# Mutating an antibody Fv against a HicB-like antitoxin

The target is a HicB-like antitoxin domain-containing protein from the Terrabacteria group.

Target sequence: MKTNSQLKHQSLEYYLSLKYPMSIYPEEDGGYTVIIPDLPGCMSQGDNLEEAIENINEARELWIETVYCSGKKQIPLPSKLISIINS

Starting Fv, with heavy (HC) and light (LC) chains each numbered sequentially: VH: EVQLVESGAEVKKPGSSVKVSCKASGYTFSSYPIHWVRQAPGQGLEWMGGIIPLTGRAYYAQKFQGRVTITADESTSTAYMELSSLRSEDTAVYYCARLPFVDVDGDDVWGQGTTVTVSS VL: QSALTQPASVSGSLGQSVTISCTGTSSDPLALYYFSWYQQHPGKAPNLMIYETNRASGVSNRFSGSKSGNTASLTISGLQAEDEADYYCSSLDSKYRIVFGGGTKLTVL

Backbone model:
Amino acid sequence: MKTNSQLKHQSLEYYLSLKYPMSIYPEEDGGYTVIIPDLPGCMSQGDNLEEAIENINEARELWIETVYCSGKKQIPLPSKLISIINS
Amino acid sequence: EVQLVESGAEVKKPGSSVKVSCKASGYTFSSYPIHWVRQAPGQGLEWMGGIIPLTGRAYYAQKFQGRVTITADESTSTAYMELSSLRSEDTAVYYCARLPFVDVDGDDVWGQGTTVTVSS
Amino acid sequence: QSALTQPASVSGSLGQSVTISCTGTSSDPLALYYFSWYQQHPGKAPNLMIYETNRASGVSNRFSGSKSGNTASLTISGLQAEDEADYYCSSLDSKYRIVFGGGTKLTVL
């Protein structure tokens, strides 16, 4: 387990590189909503799946950058990664 | 005291550009996004875009993509918004602001507004 | 499009309650994420009243915000003369950009 001083080495680039699970919901109009459950409120939509994935990647970057720069909240690690490590 | 102070009013001709400055004081400039919101006479609020000063990453409303450039200078704690190819419908008050964005606390700070008038 | 629809005007009498609605489009059911409410008096910059379920610093408990489905609501109880202003809702659109509603003029009778 890393100490608080080792956590100070976690850069913005580190968090931007993490792989987060996504939830994808087809909509009645033929579009898609994508949510990143590990990042509260990180979600987006697109008219097709490719657009939705592009949009959620931009939303993820905005979410992570905003929260990182604020310094007020810890950025959650991907829950799937934590589950694999602990098993 | 947290403050955002904008540059003075501008009168511009159609087809030209305007650059409005927003100087921040009283807080750590790099820790908060700066947003630009305009309001045409008798009209509602319209978000134009924002910037994260630490990274220089700017985000734009689709309507303004390609016409607006938002930048930040950490050394002077100043954000800038440049709007090009001005038209008469760009006549508005332009605000810079710290706004709630993403999962960051919900305090707001507004500049006093910069009146930009576009006329022939 | 992630337009937010507000009524153009709402009125209420001193001491009564009013509710201002803000509805996202049906093609964007999550458009009201990170929603907020702003008050604007004539000639002045807007002022944050509500961010999600929280009142901004210094805002009277007469102001409350709620959301049900694709509609956010601002409720102002115990109307006072100084509540007469324009009110704007705001949220993120499907591309994670800030959008504002068209605004509602509140008249206090």

All structures and binding changes here are computational predictions, not laboratory measurements.

## Trial 1: HC Val102 to Pro, LC Lys95 to Arg

The model suggests that these mutations leave affinity lower than before, so the starting design remains the template. There, HC Val102 rests against the target's Trp63 and Thr66, and LC Lys95 forms a salt bridge with the target's Glu51. The mutant cannot be placed reliably, and either change could be responsible.

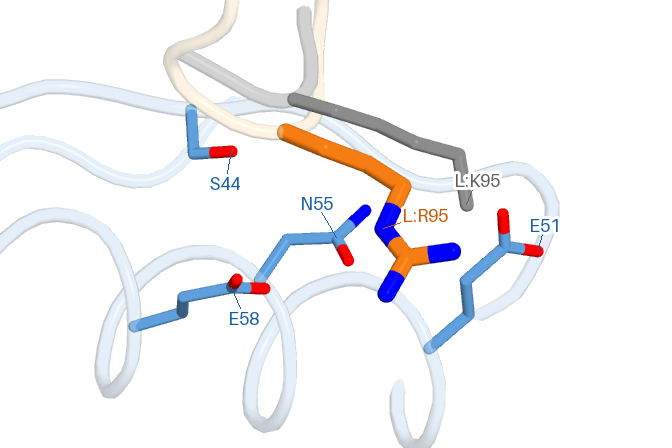
LC Lys95 (gray) to Arg (orange), with target Ser44, Glu51, Asn55 and Glu58 (blue). Only one of the repeated predictions is pictured each time, with dashes for its possible hydrogen bonds; the discussion ignores those that don't recur across predictions.

## Trial 2: HC Val104 to Gln, LC Tyr34 to Leu

Scoring this pair suggests essentially unchanged binding, and the template stays. HC Gln104 only grazes target Thr66 and Ser70, where valine packs. LC Leu34 gives up the tyrosine's hydrogen bonds to target Trp63 and the Pro40 backbone. Elsewhere, LC Lys95 loses its salt bridge and LC Tyr96 gains a hydrogen bond to the target's Met43 backbone. Neither replaced side chain seems essential.

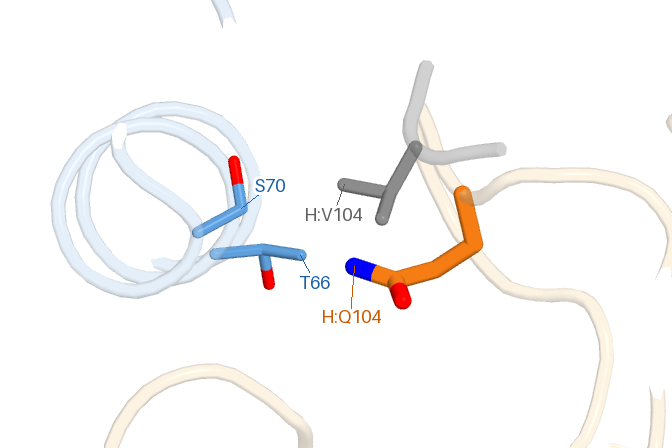
HC Val104 to Gln, with target Thr66 and Ser70.

## Trial 3: HC Val102 to Pro, LC Phe35 to Val

Applied to the template, these mutations are predicted to disfavor binding and are dropped. No dependable complex emerges, and LC Phe35 has no stable target contact to lose. Both setbacks share HC Pro102, so proline may bend CDR-H3 away from its fit against the target helix.

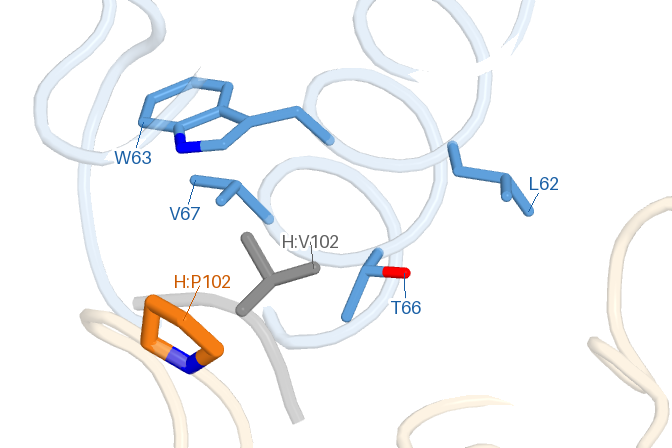
HC Val102 to Pro, with target Leu62, Trp63, Thr66 and Val67.

## Trial 4: HC Ile52 to Phe, LC Ser94 to Arg

The model suggests much higher affinity with this pair, which gives us a new template. HC Ile52 lies against target Glu65 and Cys69, whereas the broader phenylalanine covers Leu62, Glu65 and Thr66 on the same helix.

LC Arg94 keeps the backbone hydrogen bond to target Ser44, lies along Gln45 and forms salt bridges with Asp47 and Glu51, beyond serine's reach. LC Lys95 switches from target Glu51 to Asn55, and LC Tyr96 adds a hydrogen bond to the target's Met43 backbone. Aromatic packing and charge pairing could both contribute.

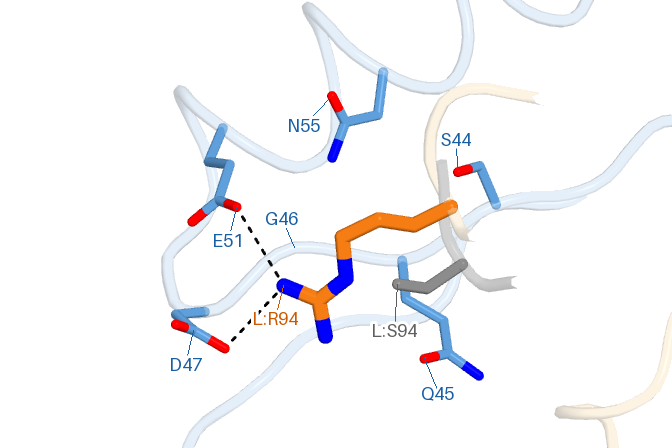
LC Ser94 to Arg, with target Ser44, Gln45, Asp47 and Glu51.

## Trial 5: HC Ser30 to Thr, LC Tyr96 to Trp

Scoring these mutations suggests better binding, and both are carried forward. LC Trp96 loses the tyrosine's hydrogen bond to the target's Gly41 backbone but keeps the one to Met43. Its packing extends from target Ala59 and Leu62 to Cys42 and Trp63. HC position 30 just brushes target Cys69 either way, so the larger ring is the likelier cause.

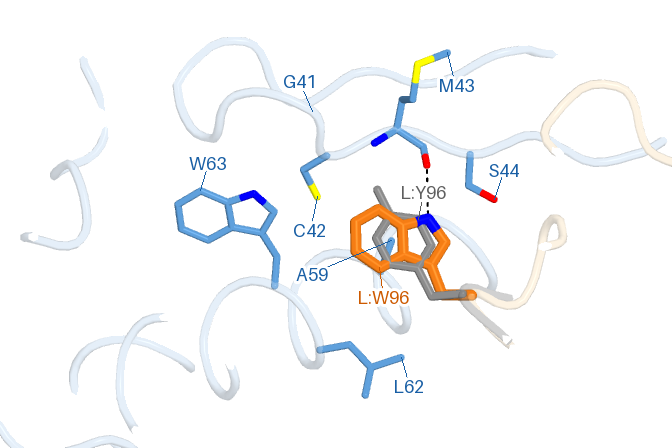
LC Tyr96 to Trp, with target Cys42, Met43, Ala59, Leu62 and Trp63.

## Trial 6: LC Trp96 to Ile, LC Arg97 to Met

On the template, this pair is expected to disfavor binding strongly and is discarded. There is no trustworthy structure to inspect. Chemically, though, isoleucine cannot supply the indole's hydrogen bond to the target's Met43 backbone, nor methionine the salt bridge to its Glu58.

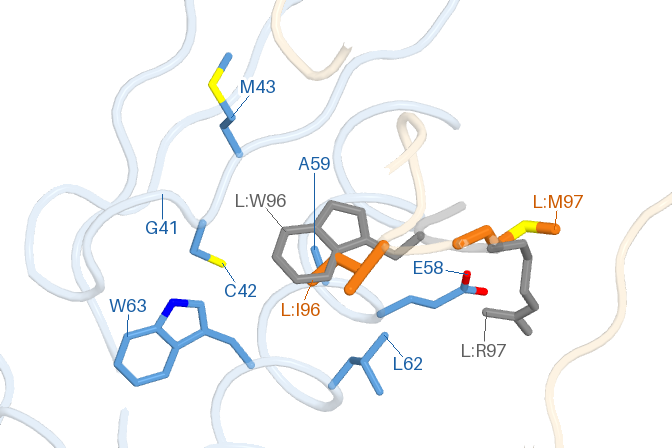
LC Trp96 to Ile and LC Arg97 to Met, with target Met43, Glu58 and Leu62.

## Trial 7: LC Tyr33 to Leu, LC Arg94 to Ser, LC Trp96 to Tyr

The model puts this mutant's affinity far below the template's, so it is set aside. LC Leu33 still meets target Met43 but no longer Gly41. LC Ser94 forfeits the salt bridges to target Asp47 and Glu51, and LC Tyr96 the packing against target Cys42 and Trp63. HC Asp103 also loses a backbone hydrogen bond to target Lys73. This trial cannot separate those losses.

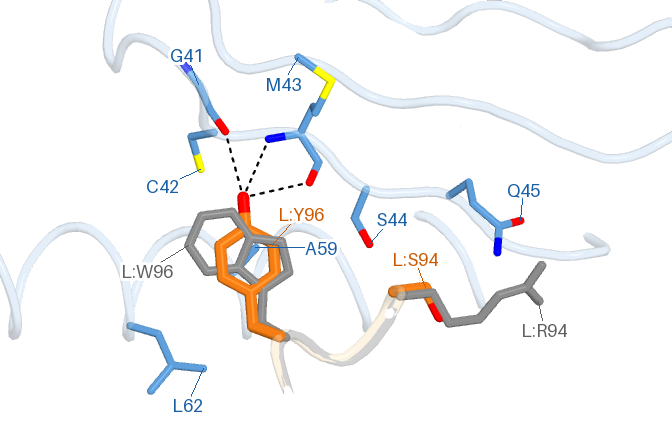
LC Trp96 to Tyr and LC Arg94 to Ser, with target Gly41 through Gln45.

## Trial 8: HC Pro33 to Asn, LC Tyr33 to Leu, LC Lys95 to Arg

Scoring the three together suggests better binding, and all enter the template. HC Asn33 makes slight contact with target Thr66, and LC Leu33 again holds target Met43 while releasing Gly41, which LC Trp96 now covers. LC Arg95 exchanges lysine's hydrogen bond to target Asn55 for glancing contacts. These small shifts do not readily explain the gain, but LC Leu33 and LC Arg95 now look less likely to have caused the earlier setbacks.

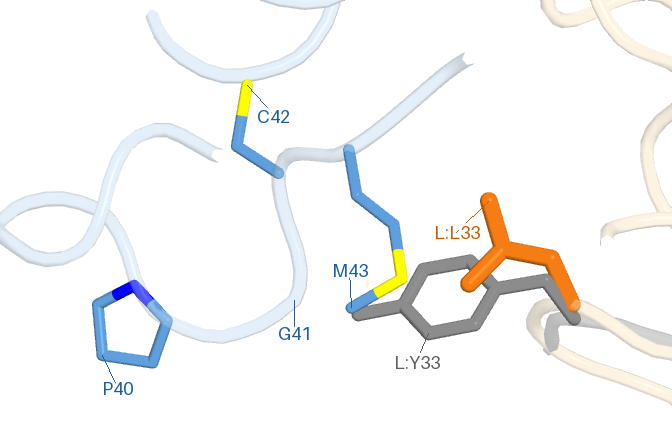
LC Tyr33 to Leu, with target Pro40 through Met43.

## Trial 9: LC Arg94 to Ser, LC Trp96 to Tyr

Applied to the template, these reversions are predicted to disfavor binding heavily and are not kept. The salt bridges to target Asp47 and Glu51 vanish, as does ring packing against Gly41, Cys42 and Trp63. Serine and tyrosine still make backbone-mediated hydrogen bonds, which apparently cannot compensate. The pair matters, though each residue's share is unknown.

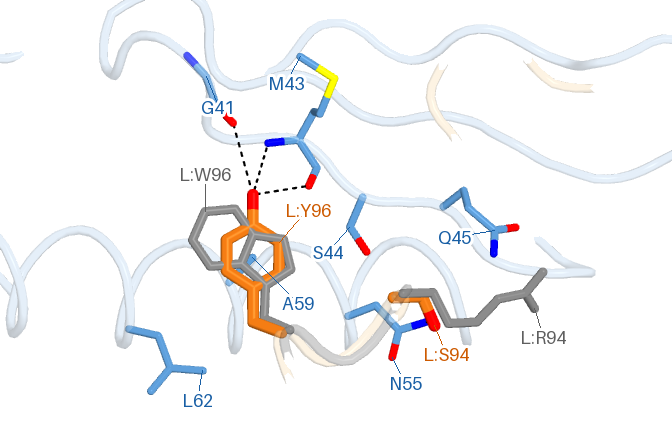
LC Trp96 to Tyr and LC Arg94 to Ser, with target Gly41, Met43, Ser44 and Leu62.

## Trial 10: HC Tyr32 to His, LC Pro29 to Leu

The model suggests that these mutations leave affinity about where it was, and the template stands. HC His32 loses the tyrosine's hydrogen bond to target Lys72, and LC Leu29 loses proline's faint contact with target Thr33 and Gln45. Packing of HC Ser31 on target Ser70 and LC Trp96 on target Gly41 also lapses. These contacts probably contribute little.

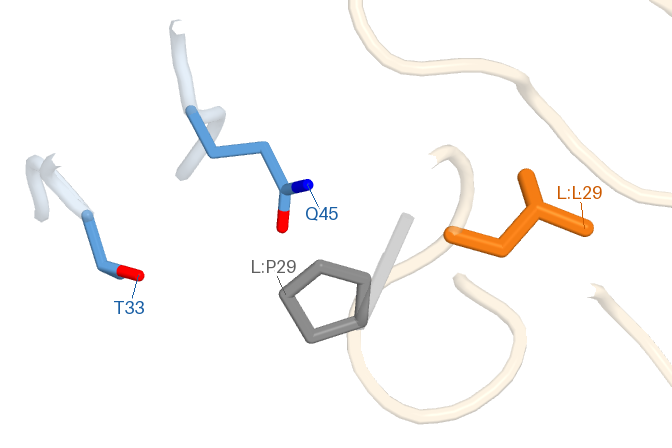
LC Pro29 to Leu, with target Thr33 and Gln45.

## Trial 11: HC Asp105 to Tyr, LC Arg97 to Tyr

Scoring the two tyrosines suggests much poorer binding, and neither is adopted. LC Tyr97 only skims target Glu58, the arginine's salt-bridge partner. HC Asp105 lightly contacts target Lys72, whereas HC Tyr105 settles on target Thr66, from which HC Val104 withdraws. The cost could lie in the lost charge pair, a disturbed CDR-H3, or both.

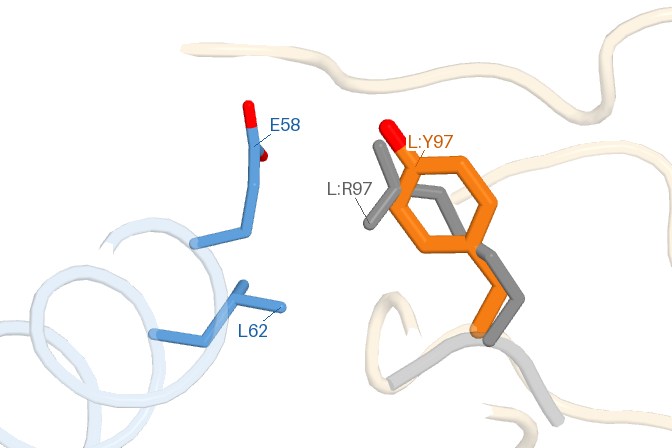
LC Arg97 to Tyr, with target Glu58 and Leu62.

## Trial 12: LC Asp28 to Val, LC Pro29 to Lys

On the template, this pair is predicted to be roughly binding-neutral and is left behind. LC Val28 loses a marginal contact with target Gln45, while LC Lys29 packs there and forms a salt bridge with the target's Asp29. LC Trp96 slips off target Gly41. The new charge pair brings no net benefit, perhaps because water competes for it.

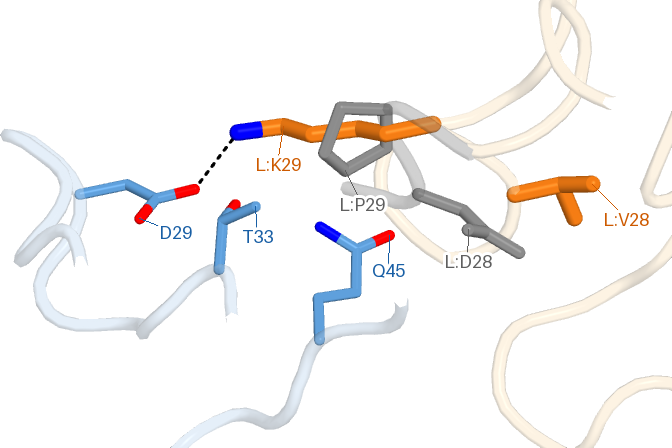
LC Pro29 to Lys and LC Asp28 to Val, with target Asp29, Thr33 and Gln45.

## Trial 13: LC Ser27 to Thr, LC Tyr34 to Arg

Modelled affinity stays about the same with these mutations, so the template is retained. LC position 27 has no persistent contact in either form. LC Arg34 sits loosely near target Pro40, Gly41 and Trp63, without the tyrosine's hydrogen bond to the Gly41 backbone. As in trial 2, this tyrosine appears replaceable.

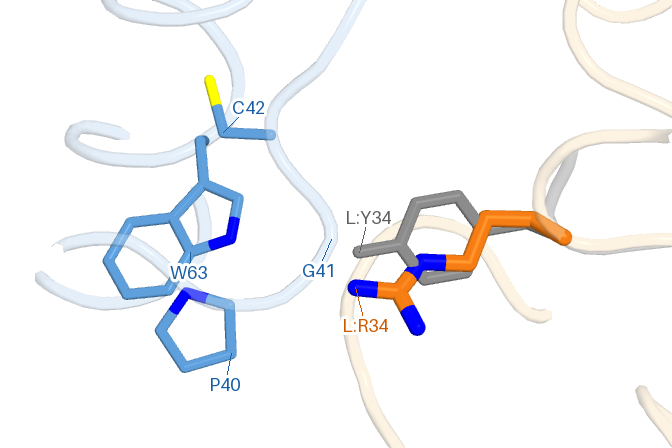
LC Tyr34 to Arg, with target Pro40, Gly41, Cys42 and Trp63.

## Trial 14: HC Ser31 to Ile, HC Tyr59 to Trp

Scoring this pair suggests far poorer binding, and it is dropped. In the template, HC Ser31 sits against target Ser70 and HC Tyr59 against target Leu62. Either bulkier replacement might crowd the helix, but without a credible complex that remains a guess.

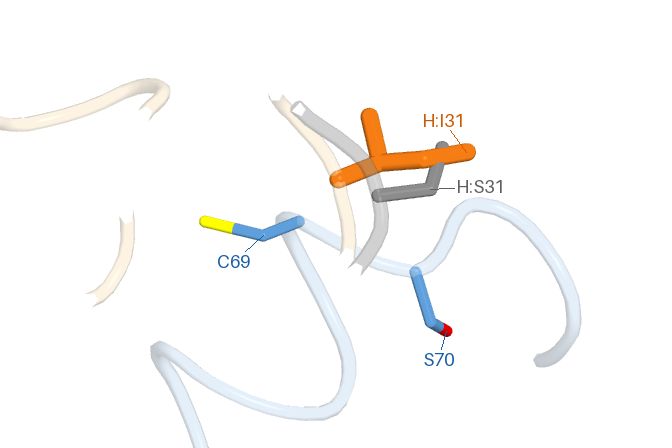
HC Ser31 to Ile, laid onto the template's pose, with target Cys69 and Ser70.

## Trial 15: LC Leu33 to Lys, LC Arg94 to Ser, LC Trp96 to Tyr

Applied to the template, these mutations are expected to disfavor binding sharply, and none is kept. The mutant's binding mode is unresolved. Lysine may be a poor neighbor for the target's hydrophobic Met43, but trial 9 suggests that the two reversions alone could account for the loss.

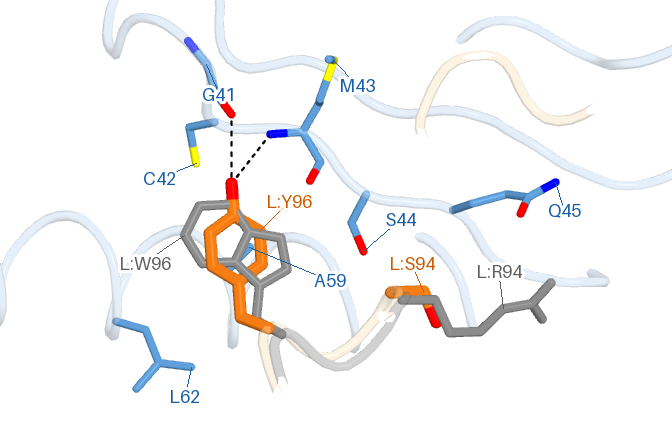
LC Trp96 to Tyr and LC Arg94 to Ser, with target Gly41 through Gln45, Ala59 and Leu62.

## Trial 16: HC Phe52 to Tyr, LC Arg94 to Leu

The model suggests that this pair leaves affinity much lower, so the template holds. LC Leu94 has no charge to offer target Asp47 and Glu51, and HC Tyr52 adds a hydroxyl to a ring packed among target Leu62, Glu65, Thr66 and Cys69. Either might hurt, but the complex is too uncertain to tell.

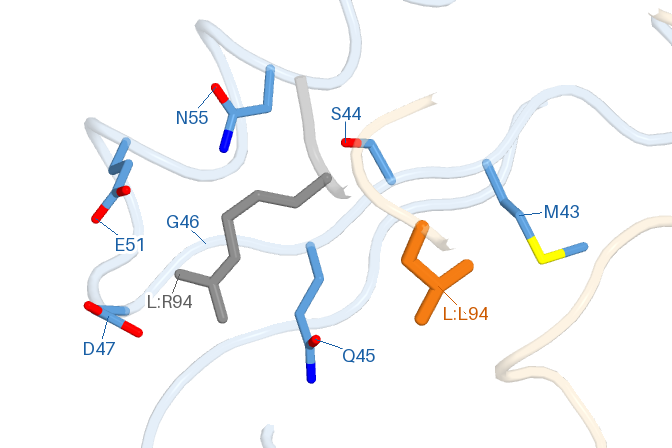
LC Arg94 to Leu, with target Ser44, Gln45, Asp47 and Glu51.

## Trial 17: LC Asp28 to Tyr, LC Trp96 to Ile

Scoring these mutations suggests much weaker binding, and they are discarded. LC Tyr28 reaches further than aspartate, packing against target Asp29, Gly31 and Gln45 and hydrogen bonding to Asp47, while LC Arg95 gains a salt bridge to target Glu58. LC Ile96, however, retains only target Ala59 and Leu62, losing Gly41, Cys42, Trp63 and the Met43 hydrogen bond. Losing the indole probably outweighs the additions.

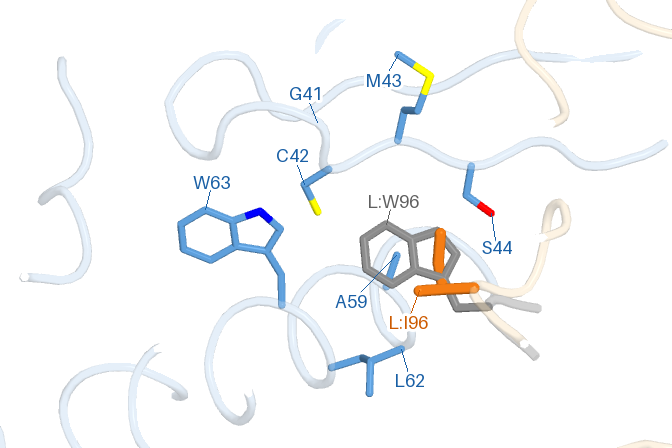
LC Trp96 to Ile, with target Gly41 through Ser44, Ala59, Leu62 and Trp63.

## The final design and what the target wants

The best design comes from trial 8 and is predicted to bind far better than the start. It carries HC Thr30, Asn33 and Phe52, and LC Leu33, Arg94, Arg95 and Trp96.

Final sequence: VH: EVQLVESGAEVKKPGSSVKVSCKASGYTFTSYNIHWVRQAPGQGLEWMGGIFPLTGRAYYAQKFQGRVTITADESTSTAYMELSSLRSEDTAVYYCARLPFVDVDGDDVWGQGTTVTVSS VL: QSALTQPASVSGSLGQSVTISCTGTSSDPLALLYFSWYQQHPGKAPNLMIYETNRASGVSNRFSGSKSGNTASLTISGLQAEDEADYYCSSLDRRWRIVFGGGTKLTVL

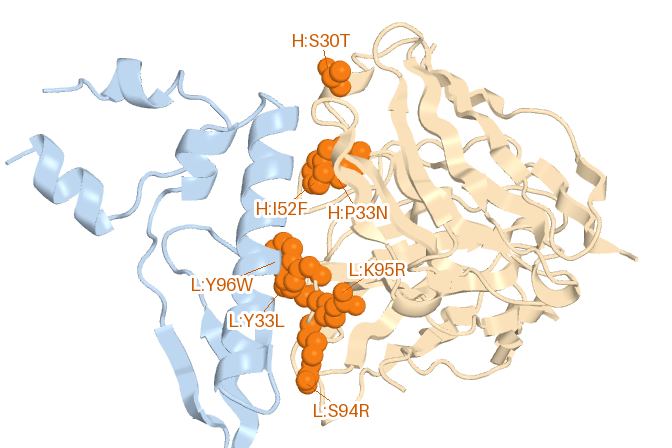
The final complex, with the target pale blue, the binder pale orange and mutated side chains as orange spheres.

The predictions favor an interface built around CDR-L3. They prefer tryptophan at LC 96, spanning target Cys42, Ala59, Leu62 and Trp63 and hydrogen bonding to the Met43 backbone. Flanking it, they favor arginine at LC 94 for target Asp47 and Glu51, and at LC 97 for target Glu58. Along the target helix, HC Phe52, Phe101 and Val102 supply hydrophobic packing, while HC Arg57 pairs with target Glu65. Leucine at LC 33 suffices to cover target Met43.

Because mutations always come in groups here, single-residue preferences are inferences. On that basis, the predictions argue against uncharged residues at LC 94 or 97, isoleucine at LC 96, proline at HC 102, and added bulk at HC 31 and 59 together. CDR-L1 looks more tolerant, but extra contacts there show no sign of substituting for those of CDR-L3.